Binder substitutions at a transaldolase interface

The target is a transaldolase from Micromonosporaceae, possibly one domain of it.

Target sequence: MTETRTAPARLFAGLLDDAAIFPPGNAALPEAVRAHQDRRSTPLAPLLGPFICSLPRWAELSGALTGGSPLPLALTLPGGADDLPAAIAHTRAEPRVRLLALEVPASAERLADLAAIVDRQVPSAVHTYVELPRSDVTAAGVATLAGAGLRLKVRTGGLVASAFPDERQLAGVLVAAVRGGVAFKLTAGLHDPVRHRDPATGFEHHGYLNVLLATARALNGEGADGVAAALADADGTRVAAAVAGIDDTLAERVRHHFVSFGTCSITEPVDGLLRHGLLPEDPR

Starting minibinder: DEEIIFEYEFKDGYYEYLFKITITYSDDDDGPTITITILLLRRDISEGDAAILFEFIVKIPLY

Predicted starting complex, target first:
């Protein structure tokens, strides 16, 4: 037997959205923008997704921009659809950003209205992620997203234990998104590569390797039980080996659906990948 | 052994907060104790994890 391998590079390409200005990172915007742009000149660059900023902080972001390459930006809209006109006007007027994505909270009840507004106002090159409560991630909700060309955002952690979906709840989300053909991103709680309980809070955190593997299983036609089993696996060696076994074709399909997750510390998930032998070279 | 004696969620601006007071009973080799934890958590509505803004821990030995 001579099979030895790291995971395919495309499995991690663009996986890590830069949430440095958000808790617990809380980096000041000028420093966070500078750090993001500096990383784009390092071997870390292929792993980076956009810089994440919220619309309410636009003036501060604008003051922190530099004259170099445009900042790739995902802009969050905590005011929902009402924030869209300002978000588009600001980013259109600012050549020092490249708007890649908008992230908009909504309920399933409001999806049709949001879809109409996005169709009228958002350039086709910009992806719109709709943050839905987990309970709204149903076959019908996903079908509405797919029909409108919208993507999904789901929060996987928060202030209380119930804000952390259990493995069956998240498996339901992943299966619905995969079967409905909807791309998604995750936010909150994905610090470590592998599922674990935080001893300080008692909360159960999903691992980003577990999500990659679970998405692969859903794409291979496994139902909620098989997907949940991948999410529940706390054995880092077993999870890493399974992730390393994802071939290039499946890796492309996985990443078409699981686009990214937000992290306040880009180096933290990179360190996790290195610890598990999943990167061919240390890009730090 | 943990009991929540006060829990209050509130929003202010683009943040959500949880204020919580808990009591934990333990009975180690050194005898029984009560631990009181006062915790204030905050999360950004847009992104990020919950962060501890304030944590106060008092341990009280029980005879």
């Amino acid at each position: 037997m001579t099979e030895t391998r790291t995971a395919p590079a495309r499995l991690f390409a663009g996986l890590l959205d830069d949430a440095a200005i958000f808790p617990p990172g809380n980096a000041a915007l000028p420093e966070a923008v500078r750090a993001h742009q500096d990383r784009r000149s390092t071997p870390l660059a292929p792993l980076l997704g956009p810089f994440i900023c919220s619309l309410p902080r636009w003036a501060e972001l604008s003051g922190a921009l530099t004259g170099g390459s445009p900042l790739p930006l995902a802009l969050t809209l905590p005011g929902g659809a009402d924030d869209l006109p300002a978000a588009i006007a600001h980013t259109r007027a600012e050549p020092r950003v490249r708007l890649l994505a908008l992230e908009v909270p909504a309920s399933a009840e409001r999806l049709a209205d949001l879809a109409a507004i996005v169709d009228r106002q958002v350039p086709s090159a910009v992806h719109t992620y709709v943050e839905l409560p987990r309970s709204d991630v149903t076959a019908a909700g996903v079908a509405t997203l797919a029909g409108a060309g919208l993507r999904l955002k789901v929060r996987t952690g928060g202030l209380v234990a119930s804000a952390f979906p259990d493995e069956r709840q998240l498996a339901g989300v992943l299966v619905a998104a995969v079967r409905g053909g909807v791309a998604f991103k995750l936010t909150a709680g994905l610090h470590d590569p592998v599922r674990h309980r935080d001893p300080a809070t008692g909360f159960e955190h999903h691992g980003y390797l577990n999500v990659l593997l679970a998405t692969a299983r859903a794409l291979n036609g496994e139902g909620a039980d098989g997907v949940a089993a991948a999410l529940a696996d706390a054995d880092g060696t077993r999870v890493a080996a399974a992730v390393a076994g994802i071939d290039d074709t499946l890796a492309e399909r996985v990443r078409h659906h699981f686009v990214s997750f937000g992290t306040c510390s880009i180096t933290e998930p990179v360190d996790g990948l290195l610890r598990h032998g999943l990167l061919p070279e240390d890009p730090r | 052994d943990e009991e929540i004696i006060f829990e209050y969620e509130f929003k202010d601006g683009y943040y959500e907060y949880l204020f919580k007071i808990t009591i934990t009973y333990s009975d180690d080799d050194d005898g029984p104790t009560i631990t009181i934890t006062i915790l204030l958590l905050r999360r950004d509505i847009s992104e990020g994890d919950a962060a501890i803004l304030f944590e106060f821990i008092v341990k009280i030995p029980l005879y």

All structures and outcomes here reflect a computed view of the interface, and none is a laboratory measurement.

The first trial makes I45->P in a binder loop, and the variant is likely to bind less avidly than the parent, for now the starting design. I45 hydrogen-bonds through its backbone to target R155, whereas the variant cannot be placed reliably. Proline restricts a backbone, but no contacts are available to show whether that is the cause.

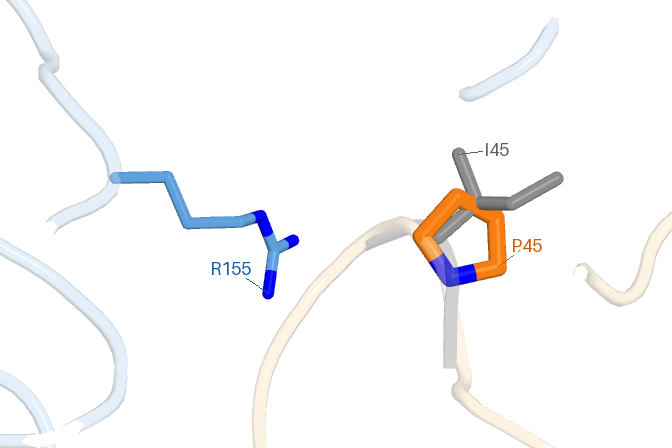
I45->P beside target R155, with the old side chain gray, the new one orange and the target's residues blue. These views use one predicted model apiece and draw its polar contacts as dashes; the discussion ignores those that don't recur across predictions.

The next trial pairs Y14->F with E47->G, both in loops, and these are predicted to worsen binding. Y14 rests against target P56 and P78, while E47 lies against target A19, F22 and I52 and hydrogen-bonds to T187. The variant has no dependable pose. Glycine gives up that whole side chain, which seems a bigger loss than the tyrosine hydroxyl.

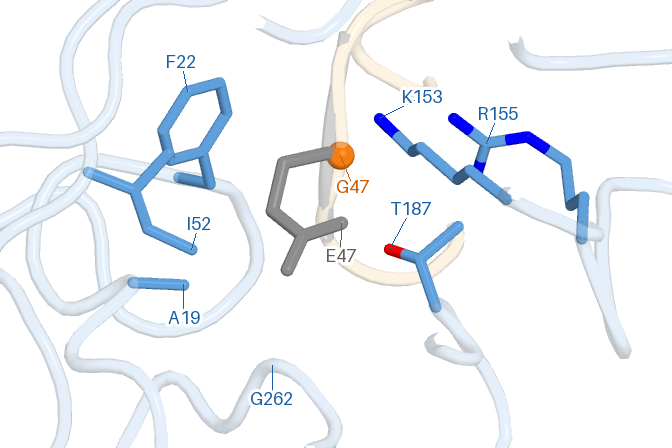
E47->G with target A19, F22, I52, K153 and T187.

Y14->F together with R43->K, in the binder's third strand, leaves the modelled association about the same as the parent's. F14 still meets target P56 and P78, suggesting that the ring suffices and that E47->G was the trouble before. R43 touches target R155 and L159, and K43 touches G158 and L159, but both put a positive charge near R155.

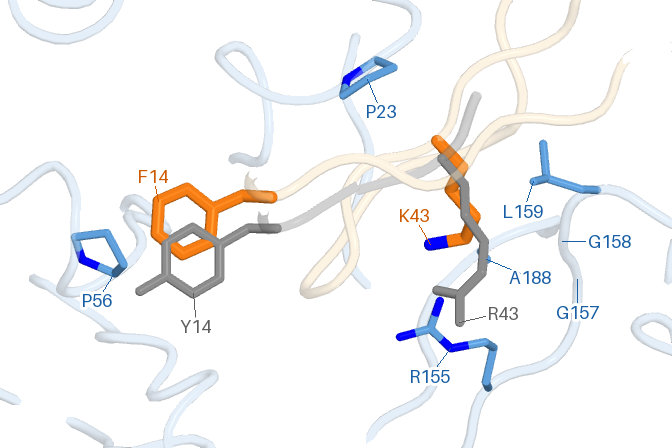
R43->K and Y14->F with target P56, R155, G158 and L159.

With L18->K in the second strand and D49->H in a loop, the binder is expected to grip far more loosely than the parent. L18 covers target L159. D49 shares a backbone hydrogen bond with target P23, touches P24 and A188, and hydrogen-bonds to H191 and the G189 backbone. No reliable pose emerges, so either a charge against the leucine or disruption of this network could be responsible.

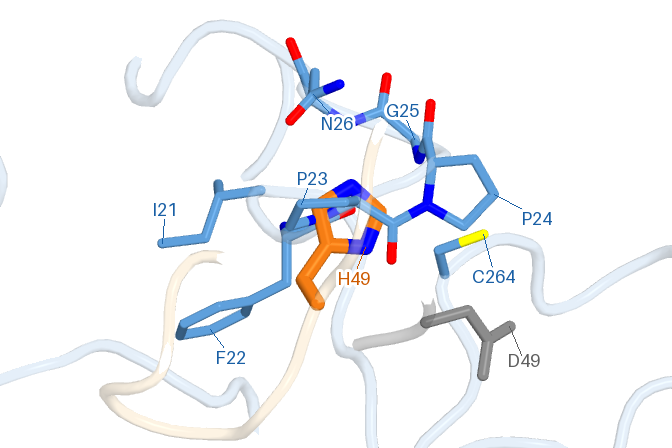
D49->H, laid onto the parent's pose, near target F22, P23 and P24.

The combination of L18->I and I45->W is predicted to lower affinity. The parent's contacts with target L159 and R155 give way to an uncertain placement. Tryptophan may be too bulky for the loop, though the branched isoleucine could also contribute.

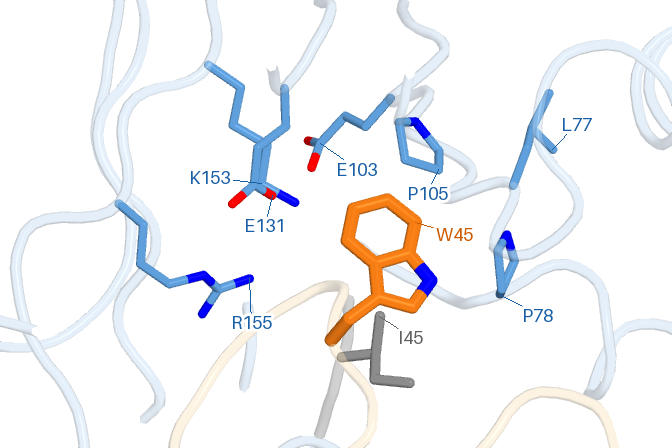
I45->W among target P78, E103, K153 and R155.

For L18->F with E47->H, the interface is likely worse than the parent's. Again the binder has no convincing position. Histidine may poorly replace glutamate beside target F22 and T187, but the larger ring next to L159 cannot be excluded.

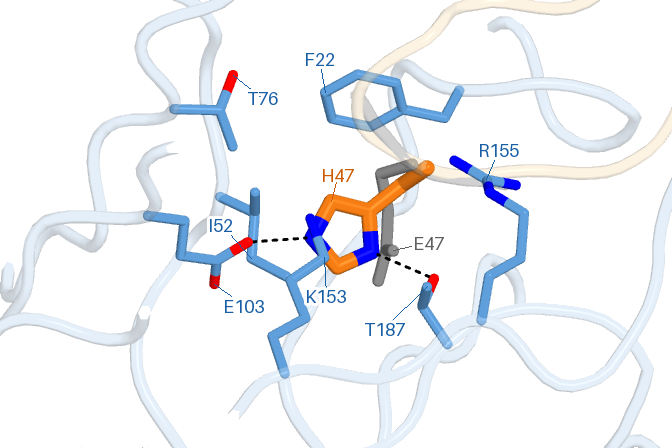
E47->H with target F22, I52, K153 and T187.

The variant carrying L18->M and R43->N is likely to bind about as avidly as the parent. M18 keeps the contact with target L159. N43 also touches L159 and removes the like charge near R155, but no longer lies against that arginine. Relieving the repulsion brings no net gain in this pairing, and the parent stays.

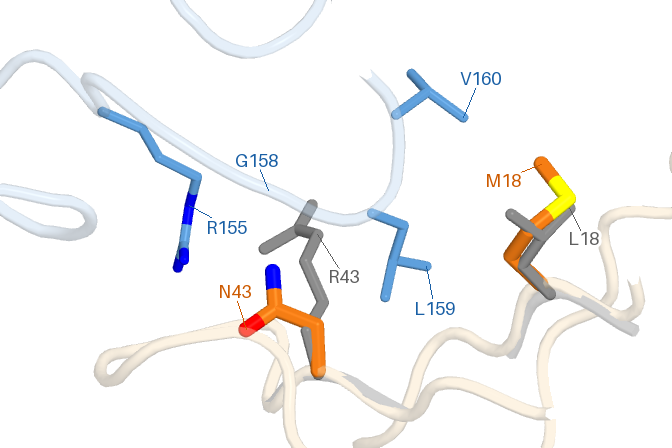
R43->N and L18->M with target R155 and L159.

E16->W in the second strand and D44->L in the loop are predicted to make binding much worse. E16 only grazes target L159, whereas D44 sits against F22 and P23 and hydrogen-bonds to R155 through its backbone. The variant has no trustworthy pose. Being more engaged, D44 is the likelier culprit, although the pair does not separate them.

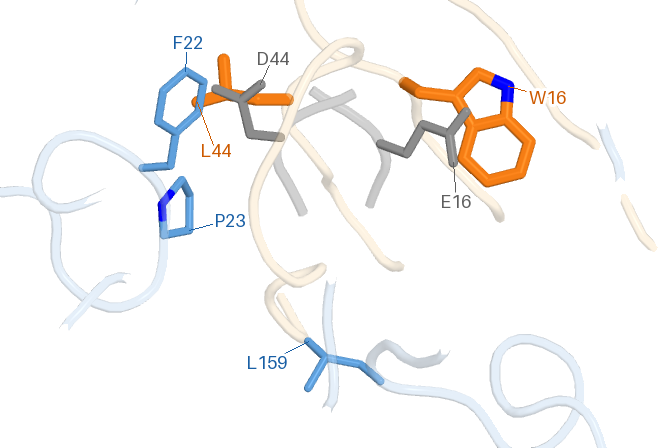
D44->L and E16->W with target F22, P23 and L159.

Relative to the parent, L18->A with R43->Q strengthens the computed association. Both new residues still touch target L159, the like charge near R155 disappears, and binder L41 now reaches L159 and F203. Perhaps the small alanine lets the strands settle closer while neutral glutamine suits the arginine, but neither can take the credit alone. Both substitutions enter the new parent.

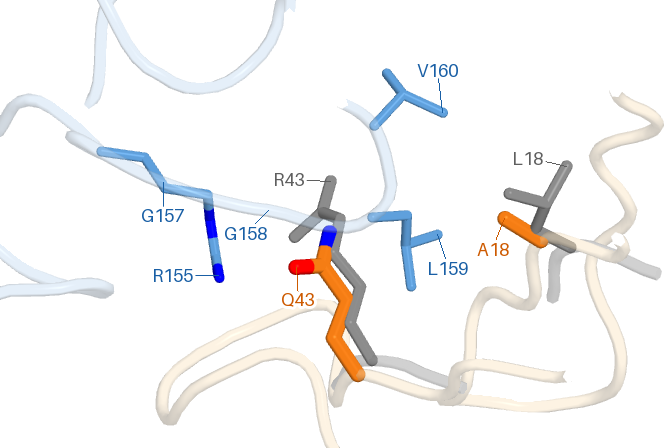
R43->Q and L18->A with target R155, L159 and V160.

Once Y15->L, in the second strand, and E47->L are made, the binder is expected to grip more loosely than the parent. L15 retains little of the tyrosine's contact with target P23. In this parent, E47 forms a salt bridge with target K153 and a hydrogen bond to T187, despite the nearby negative charge of E103. L47 still contacts A19, F22, I52 and T187 but makes neither polar bond. Filling the pocket is probably not enough, though Y15->L may share the blame.

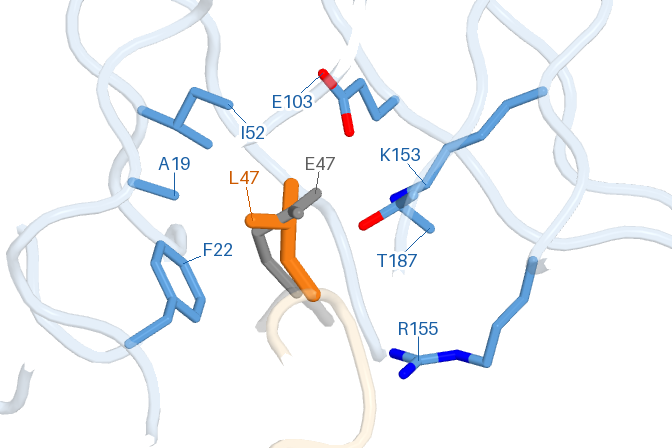
E47->L with target A19, F22, I52, E103, K153 and T187.

R42->M, in the third strand, comes out as affinity-enhancing in the prediction. R42 only brushes target N26 and L159, while M42 settles against P23. A flexible nonpolar side chain plausibly suits the proline ring better than a charged one. The gain belongs to this single substitution, which joins the parent.

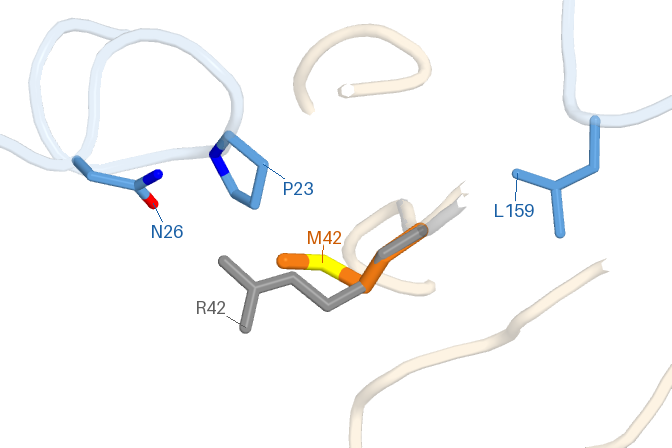
R42->M with target P23, N26 and L159.

With E16->Q, the interface is likely about equal to the parent's. Both side chains only skim target L159, so the charge here seems to matter little. Binder E7 gains a contact with target V160, but the substitution is not kept.

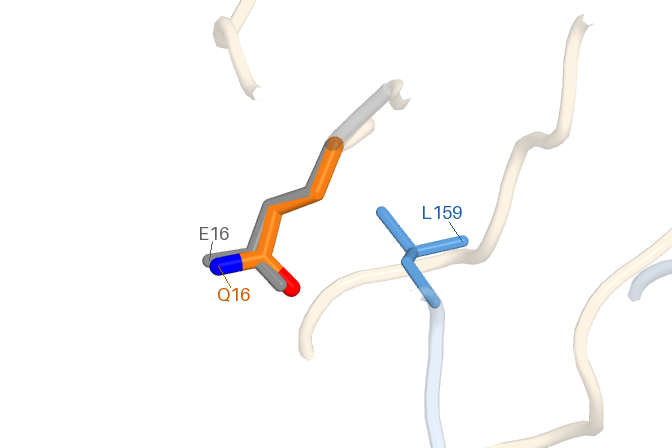
E16->Q near target L159.

The variant with Y17->F, in the second strand, and D49->K is likely to bind about as avidly as the parent. Residue 17 remains marginal to target L159. K49 loses the hydrogen bond to target G189 but keeps the backbone bond with P23 and the A188 contact, adding contacts with P24 and H191. Binder G48 also trades its backbone bond from target R155 to A188. These exchanges may balance out, so an acid seems dispensable at 49. The parent is unchanged.

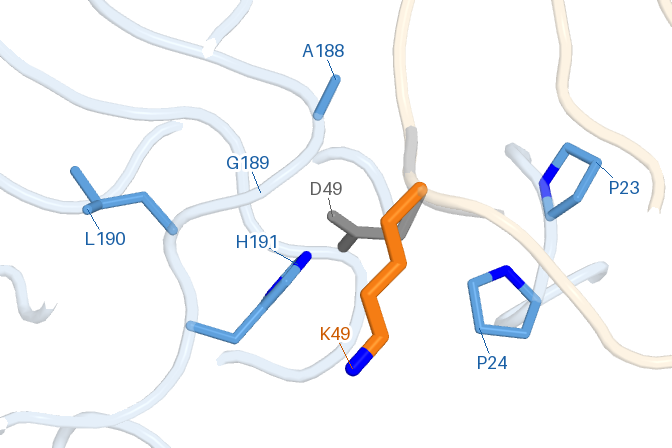
D49->K with target P23, P24, A188, G189 and H191.

E2->R, in the first strand, makes no appreciable difference to predicted binding. Neither residue has a lasting contact with the target, which fits the indifference to charge reversal. It is not carried forward.

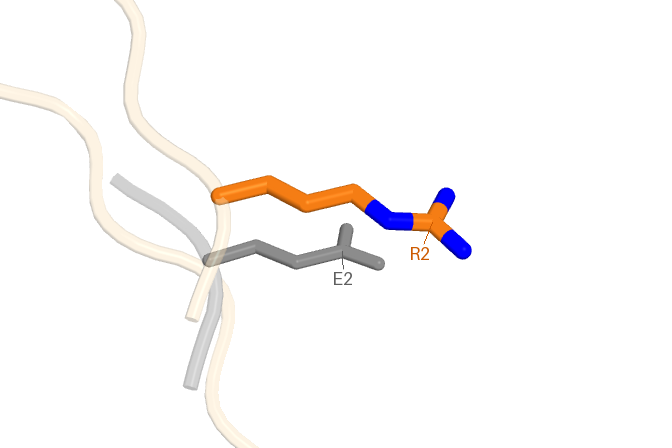
E2->R, with no target residue close enough to draw.

Relative to the parent, K20->I in the second strand together with I45->P strengthens the modelled association. K20 hardly reaches target T201, whereas I20 lies against V160 and F203, a natural hydrophobic match, and binder E7 also meets V160. P45 loses isoleucine's contact with target P78 but keeps the backbone bond to R155, presumably through its carbonyl. Since proline alone fared worse in the starting design, I20 is the likelier source of the gain, but the background has changed and neither is isolated here. Both are kept.

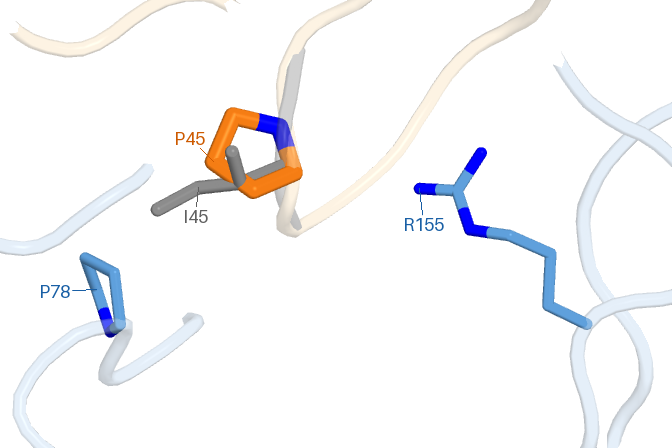
I45->P with target P78 and R155.

The best design thus carries L18->A, K20->I, R42->M, R43->Q and I45->P. It has a confidently modelled interface and is predicted to bind far better than the start.

Final sequence: DEEIIFEYEFKDGYYEYAFIITITYSDDDDGPTITITILLLMQDPSEGDAAILFEFIVKIPLY

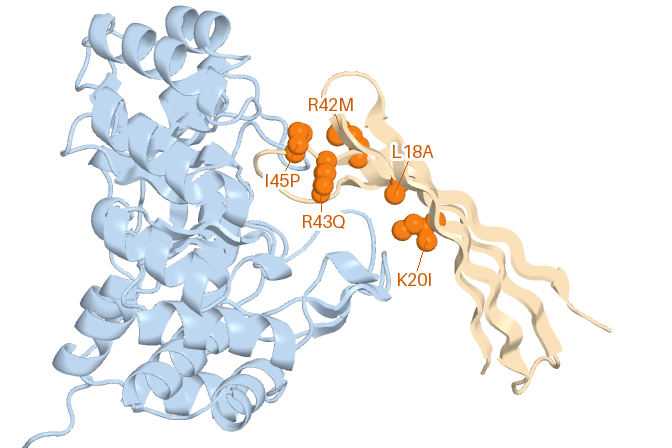
The final complex, with the target pale blue, the binder pale orange and the side chains that differ from the start as orange spheres.

The predictions favor a binder that combines a polar loop with nonpolar contacts from its strands. In the loop, the backbones of D44 and P45 bond to target R155, S46 bonds to target T76 and K153, and E47 pairs with target K153 and T187. Glutamate looks preferable at 47 and aspartate prudent at 44, although their replacements all came with a second substitution. Position 49 holds target P23 through its backbone and accommodates aspartate or lysine, and position 14 accepts tyrosine or phenylalanine against target P78.

On the strands, the favored arrangement sets A18, I20 and L41 against the hydrophobic patch of target L159, V160 and F203, with methionine at 42 against target P23 and neutral glutamine at 43 hydrogen-bonding to target R155. Positions 2, 16 and 17 offer little in the changes tried. The choices to avoid, with the caution that each was tested in a pair, are glycine, histidine or leucine at 47, leucine at 44, tryptophan at 45, histidine at 49, and lysine, isoleucine or phenylalanine at 18.